Student: How does a binder grip a mostly helical surface where greasy side chains lie among very small residues and polar groups? That is the problem posed by this site on the fungal N-terminal domain-containing protein from leotiomyceta.

The target sequence, possibly one domain of the protein, is: MVVPAFGFSVGDFIAAIELCAKVGKSLRTVGGASDDYQHVAIELEGLQLALARLQALEPTESNVSQVNAIRGMALACRLPLQEFLTKIQTYESQMGPWAASSLKGAGKKAKWAVFITQDVQKLRGMVSAKVWSINLLLATHAS

The starting design, an 84-residue minibinder, is: MSDEQISMRILFHKMLLKKMKNIAKNGSLKDLKRILMVAKQQYKDLKELLKKTKNPELKKQIKSLMKESKSFIKILKKKIKEKQ

This is the structural model for those sequences.
Amino acid sequence: MVVPAFGFSVGDFIAAIELCAKVGKSLRTVGGASDDYQHVAIELEGLQLALARLQALEPTESNVSQVNAIRGMALACRLPLQEFLTKIQTYESQMGPWAASSLKGAGKKAKWAVFITQDVQKLRGMVSAKVWSINLLLATHAS
Amino acid sequence: MSDEQISMRILFHKMLLKKMKNIAKNGSLKDLKRILMVAKQQYKDLKELLKKTKNPELKKQIKSLMKESKSFIKILKKKIKEKQ
């Protein structure tokens, strides 16, 4: 498989897929049965599939620029996903020792609940748009 | 971020906007709502890309796409309102 000349490697796609999986795992751990968290985790599985398809795709001479553009945009997910992973892992570490049995723990829990909900909604919007856009453009080039 | 990488992101947004406009011509309410969500995210992405861009010619292209994206968002909102 040929990797595009614009600095993308097979390793970049593998790392991005692993990052999606890590974020999805953290969302399921933190969110339990929450519909928003489960929806984002499912959308991240879709992004993993899109990344895998882009890694395996063999461009033609006529569409190589377009394929490279789609690959670059797909890999652009890495930074916001890493930033989110850092935030949710911080949340996970603070919830464990601060069970709701203390006033200080209860106040911290309420603050983090607002923070995480807002960030999950932002992540949902970004991931959903990216998955849909990639799949739309890939369907055009697959035909 | 290199100018080449920025150019590739500009190309992606051009392709996406063209495809969204084509679908929106005869799109269902469900299609239009999905496209509106994606177009709003596209505008945010272009705004962030502009901040990272130093090359004046590439800035000009991004600004042009942002204008086109914003105009398209207004059209989508109007079409959605007409179908509700």

Tutor: It has to match an uneven shape, covering nonpolar surface without stranding polar groups away from water. The structures here are computed rather than measured, as is every verdict on whether a mutation helps, hurts or leaves binding alone. Each trial starts from the current lead, the best design so far.

Student: The first trial makes E4D and L11F in the binder's first helix. Glu4 touches the target's loop residue Phe6, and Leu11 its Ser65 and Ala69. What happens?

Tutor: The pair comes out behind in the prediction. Asp4 keeps its contact and Phe11 adds target Gln66, but binder Met15 loses target Leu137. The ring may displace its neighbor, though the shorter acid could also matter.

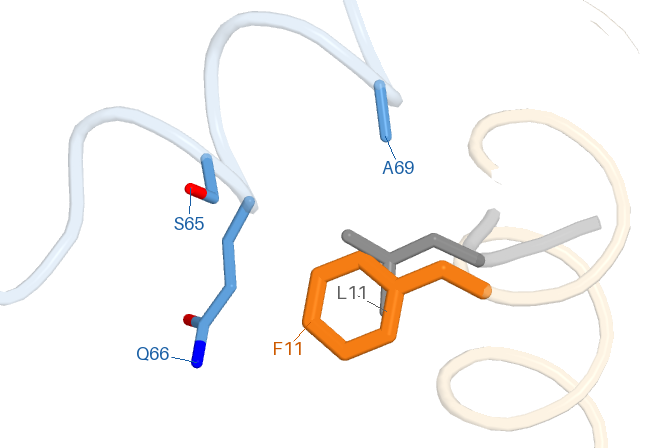
L11F beside target Ser65, Gln66 and Ala69, with the old side chain gray, the new one orange and target residues blue. Only one of the repeated predictions is pictured each time, with dashes for its possible hydrogen bonds; the description keeps to bonds found in a majority of the models.

Student: What about F12Q with M20F, in the same helix? Phe12 lies against target Ala69, Ile70, Met73 and Leu137, and Met20 against target Trp132.

Tutor: That is a large predicted loss, with no reliable placement of the binder. A polar amide probably suits that greasy patch poorly, but the added bulk at position 20 may share the blame.

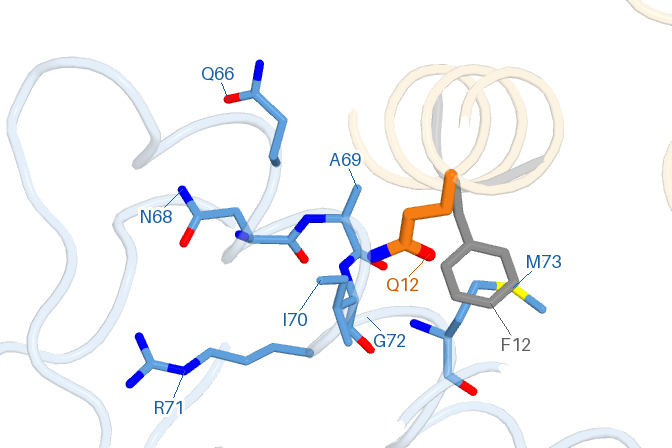
F12Q laid onto the earlier design's pose, near target Ala69, Ile70 and Met73.

Student: And F12M with L16V? Phe12 covers that patch, while Leu16, a turn along, meets target Ser133.

Tutor: Computed binding goes down sharply, and the pose is uncertain. Both replacements are nonpolar but smaller, which suggests that greasiness without the matching shape is insufficient. Valine also favors helices less than leucine does.

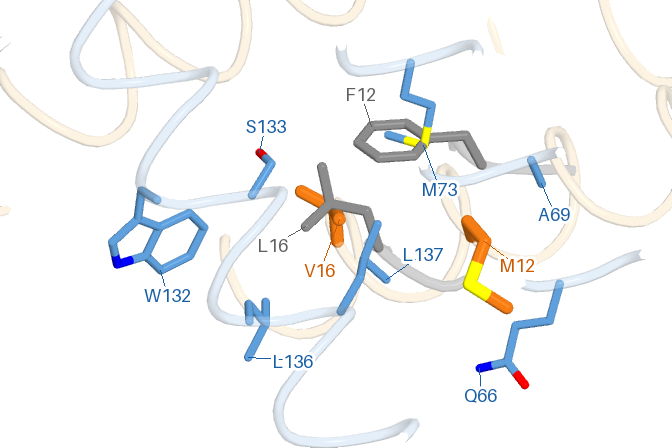
F12M and L16V with target Ala69, Met73, Ser133 and Leu137.

Student: Next come L16F and R34W. Leu16 touches target Ser133, and Arg34, in the binder's second helix, rests on target Trp132.

Tutor: Predicted affinity falls steeply. No trustworthy pose emerges, so contacts cannot explain it. Either new ring might be too bulky between the helices.

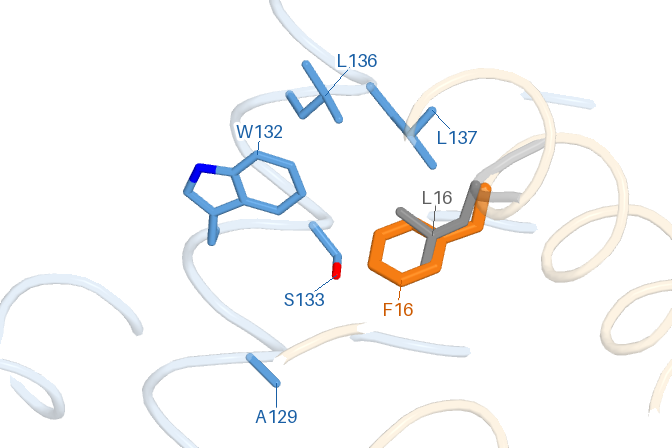
L16F laid onto the earlier design's pose, near target Trp132, Ser133 and Leu136.

Student: What does M37F do alone? Met37, also in the second helix, touches target Ser128 and Ala129.

Tutor: It brings a large predicted gain and becomes the current lead. Phe37 lies over target Gly125 and Ala129. Those tiny residues leave the helix surface exposed, and a flat, rigid ring plausibly covers it better than flexible methionine.

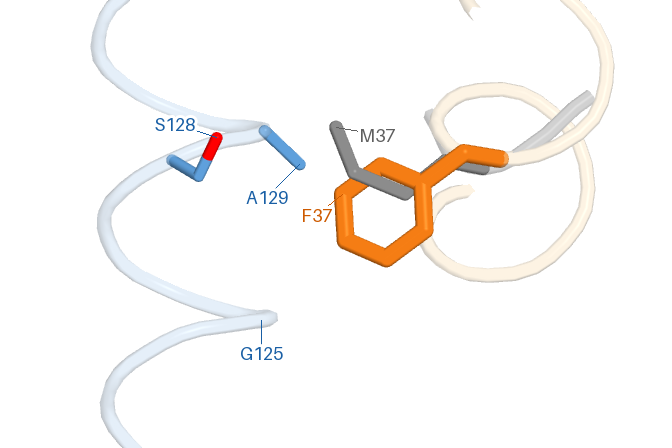
M37F with target Gly125, Ser128 and Ala129.

Student: On that background, how do F12L and L16Y fare? Phe12 now touches target Ser133 as well as its earlier patch, and Leu16 shares that serine.

Tutor: They come out far behind in the prediction, without a dependable pose. Leucine may underfill the space left by the ring, tyrosine may crowd the serine, or both.

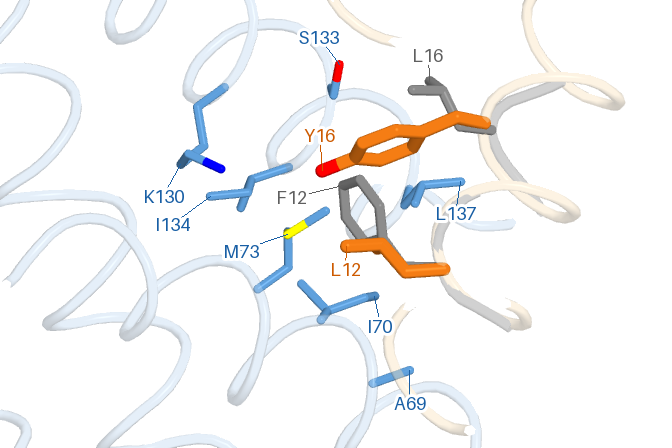
F12L and L16Y laid onto the earlier design's pose, near target Ile70, Met73, Ser133 and Leu137.

Student: What about E4V and K19R? In the first helix, Glu4 meets target Phe6 and Lys19 meets target Leu136.

Tutor: Together they are predicted to weaken binding greatly. Both new residues keep those partners, yet binder Met20 and Ile35 lose target Trp132. A shift in packing around the tryptophan may be the cost.

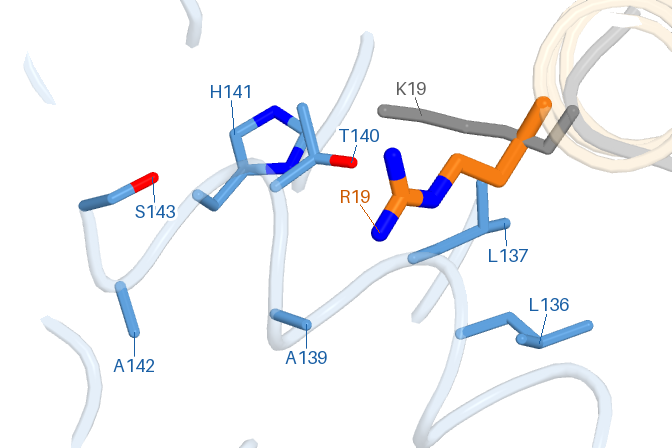
K19R with target Leu136, Thr140 and His141.

Student: Suppose the only mutation is F12D, replacing the ring that sits among target Ala69, Ile70, Met73, Ser133 and Leu137.

Tutor: The predicted loss is large, and the binder has no convincing placement. Here position 12 alone is responsible. Aspartate removes the broad nonpolar surface, and burying its charge there would probably be expensive.

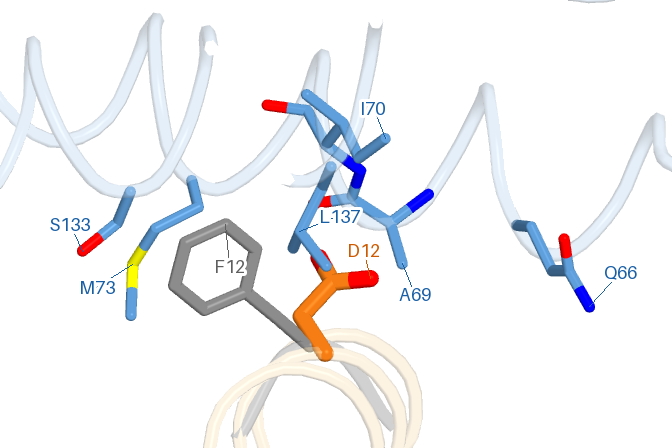
F12D laid onto the earlier design's pose, near target Ile70, Met73 and Leu137.

Student: How about R34K with F37L? Arg34 leans on target Trp132, and Phe37 covers target Gly125 and Ala129.

Tutor: Computed binding goes far down. Lys34 keeps the tryptophan and hydrogen-bonds to target Ser128, and binder Gln41 picks up target Met126, but Leu37 has no lasting contact. Losing the ring likely outweighs those additions, although the lysine's effect is not isolated.

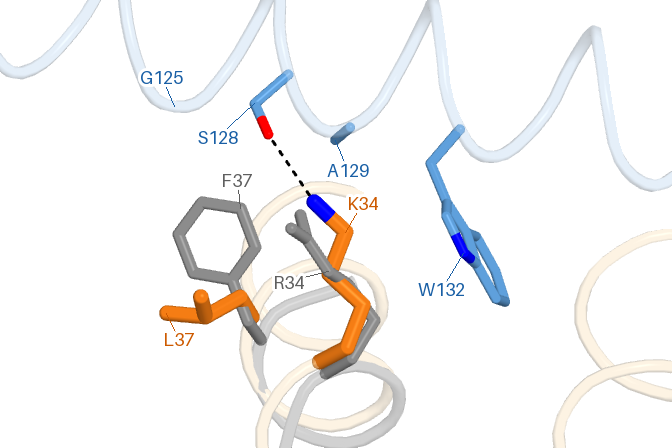
R34K and F37L with target Gly125, Ser128, Ala129 and Trp132.

Student: Now take M8N and Q41H. Met8, in the first helix, touches the target's Phe6, Phe8, Asn68 and Ala69. Gln41, in the second, touches its Ala129.

Tutor: Predicted affinity rises, and both mutations join the current lead. Asn8 keeps only target Phe6 and Ala69, His41 reaches target Gly125 as well as Ala129, and binder Asp45 forms a salt bridge with target Lys130. Another ring over the small residues could help, as could the charge pair, but neither mutation can take sole credit.

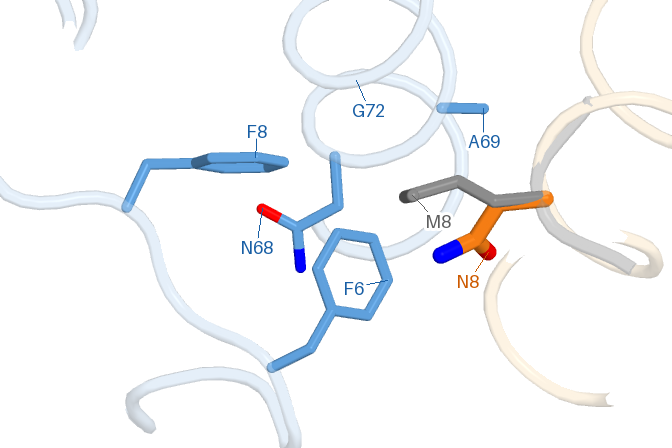
M8N with target Phe6, Phe8, Asn68 and Ala69.

Student: What follows from L16N and R34L, where Leu16 meets target Ser133 and Arg34 meets target Trp132?

Tutor: A heavy predicted loss, with the pose unresolved. Asparagine may give up useful nonpolar packing even beside a serine, and leucine may lack arginine's reach across the tryptophan.

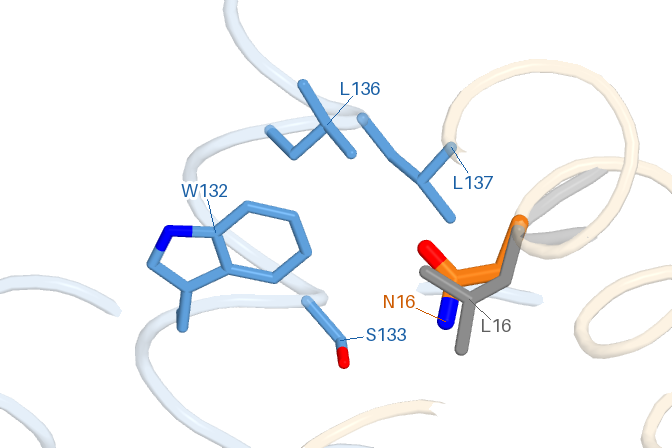
L16N laid onto the earlier design's pose, near target Trp132, Ser133 and Leu137.

Student: And N8V with L11A? Asn8 contacts target Phe6 and Ala69, and Leu11 contacts target Ser65 and Ala69.

Tutor: That variant comes out far behind in the prediction. Val8 retains only target Ala69, which Ala11 merely grazes. Binder Phe37 adds target Ser128, but that apparently cannot offset the thinner packing along the first helix.

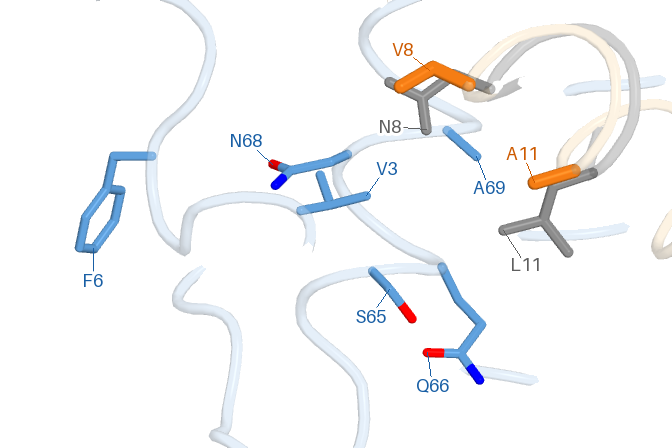
N8V and L11A with target Phe6, Ser65 and Ala69.

Student: What does H41N do by itself? His41 lies against target Gly125 and Ala129.

Tutor: It is predicted to weaken binding. Asn41 keeps the alanine but loses the glycine, and binder Met20 and Ile35 lose target Trp132. Binder Lys19 gains a hydrogen bond to target Thr140, and Phe37 reaches target Ser128. Even so, histidine's ring seems to seat the binder better than a short amide.

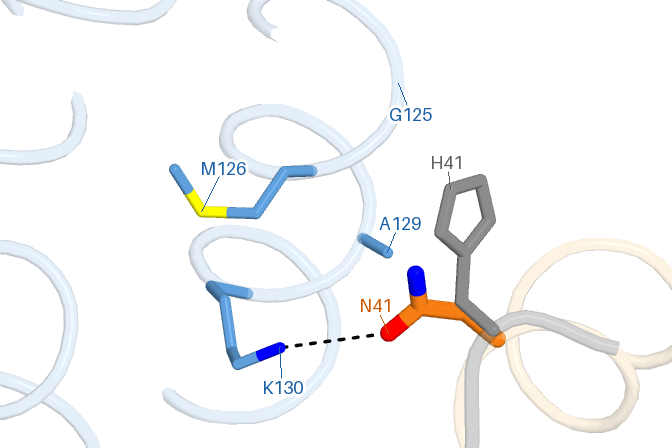
H41N with target Gly125, Met126, Ala129 and Lys130.

Student: How about R9Y? Arg9, in the first helix, touches target Met73.

Tutor: Computed binding is about unchanged, so the current lead keeps arginine. Tyr9 touches target Met73 and Ala76, and binder Arg34 gains a hydrogen bond to target Ser128. These extra contacts may only repay the cost of displacing water.

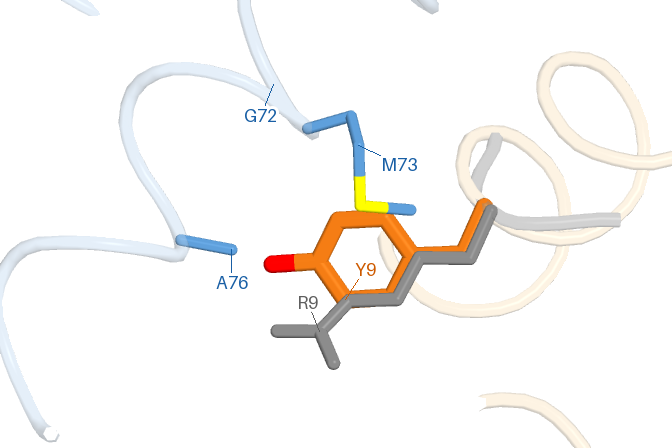
R9Y with target Gly72, Met73 and Ala76.

Student: And L76A? Binder Leu76 sits in the third helix, with no persistent target contact.

Tutor: The prediction is essentially level, and the mutation is not kept. The alanine makes no lasting contact either, presumably because it lies away from the interface.

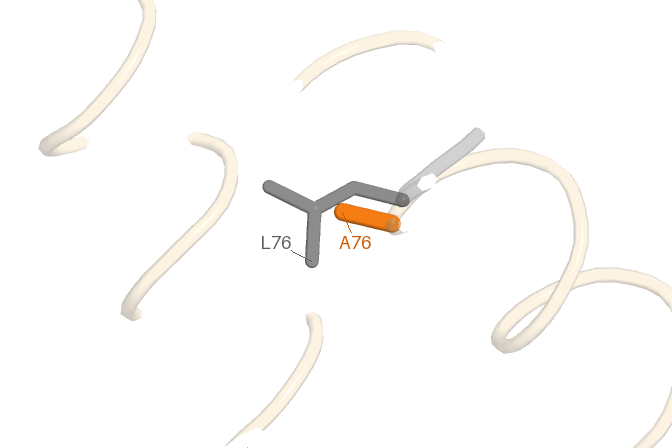
L76A, with no target residue close enough to be drawn.

Student: What about I35R? Ile35, in the second helix, rests against target Trp132.

Tutor: Predicted affinity falls a long way, and no pose is dependable. Although arginine serves beside that tryptophan at position 34, a long, charged chain at 35 may disrupt the interface or the binder's own packing.

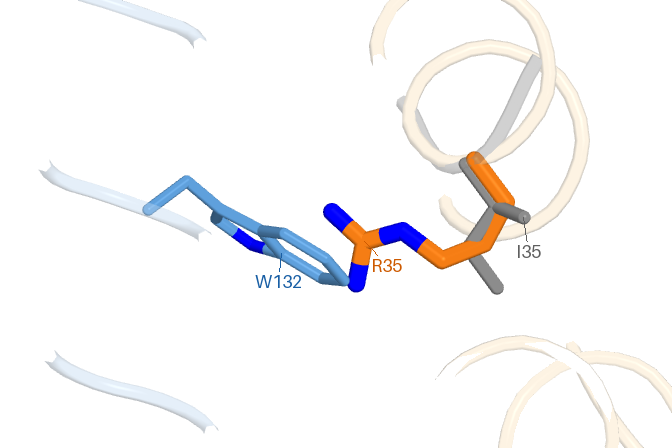
I35R laid onto the earlier design's pose, beside target Trp132.

Student: Then consider E4G and K19A. Glu4 touches target Phe6, and Lys19 touches target Leu136 and Thr140.

Tutor: This pair comes out ahead in the prediction, and both enter the current lead. Gly4 has no stable contact, Ala19 still meets target Leu136, and binder Met15 gains target His141. Trimming the lysine may let the helix settle closer, which would fit the loss in the trial with arginine there. But position 4 changes in both trials, so the cause stays open.

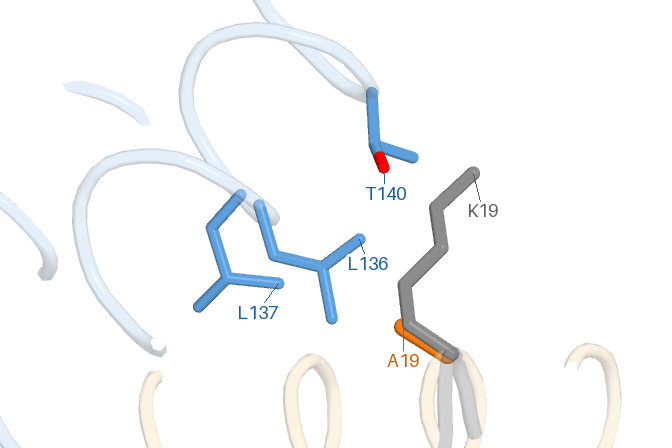
K19A with target Leu136, Leu137 and Thr140.

Student: What does V38W do? Val38, in the second helix, sits against target Ala129 and Trp132.

Tutor: It is predicted to weaken binding substantially. Trp38 adds target Ser128, and binder Leu16 reaches target Trp132. However, binder Ile23 and Arg34 lose that tryptophan, and Phe37 loses target Gly125. The big ring probably wedges its neighbors away from their partners.

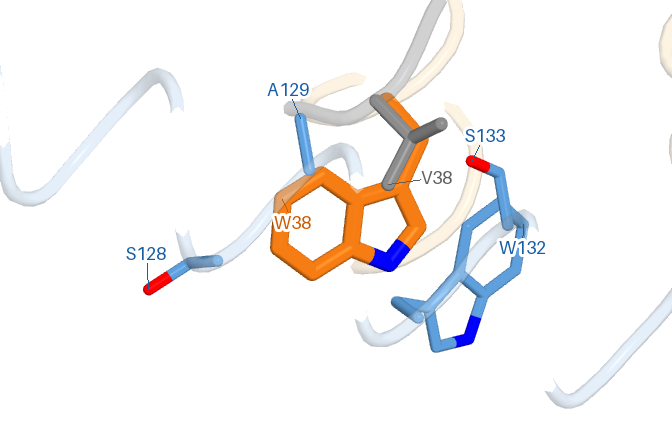
V38W with target Ser128, Ala129, Trp132 and Ser133.

Student: Which design is best overall?

Tutor: The one carrying E4G, M8N, K19A, M37F and Q41H. It comes out far ahead of the start in the prediction, with a confidently modelled interface.

Its sequence is: MSDGQISNRILFHKMLLKAMKNIAKNGSLKDLKRILFVAKHQYKDLKELLKKTKNPELKKQIKSLMKESKSFIKILKKKIKEKQ

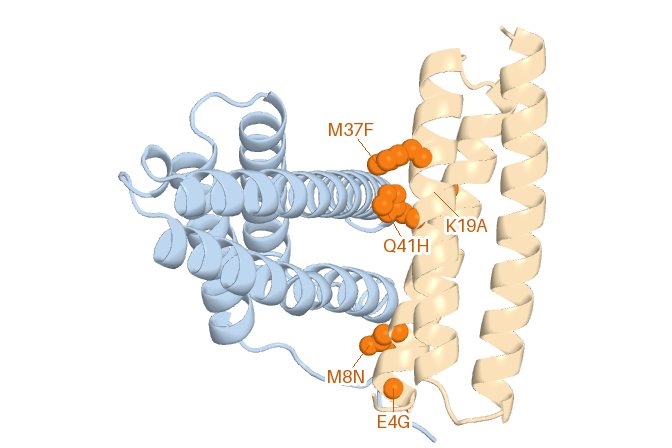
The whole final complex, with the target pale blue, the binder pale orange and side chains that differ from the start as orange spheres.

Student: So what does this target want from a binder?

Tutor: The predictions favor two helices with closely fitted side chains. On the first, binder Phe12 covers the greasy patch around target Ile70, Met73 and Leu137, flanked by binder Leu11, Met15 and Leu16. On the second, the rings of Phe37 and His41 cover target Gly125 and Ala129, while binder Asp45 pairs with target Lys130. Target Trp132 is surrounded by the binder's nonpolar Met20, Ile23, Ile35 and Val38, along with Arg34.

Single mutations support phenylalanine at binder positions 12 and 37, histidine at 41, and compact nonpolar residues at 35 and 38. The case for Gly4, Asn8, Leu11, Leu16, Ala19 and Arg34 rests on paired mutations, while positions 9 and 76 tolerate the replacements tried. The predictions favor keeping charge out of 12 and 35, avoiding bulk at 38, and placing rings where small target residues leave room for them.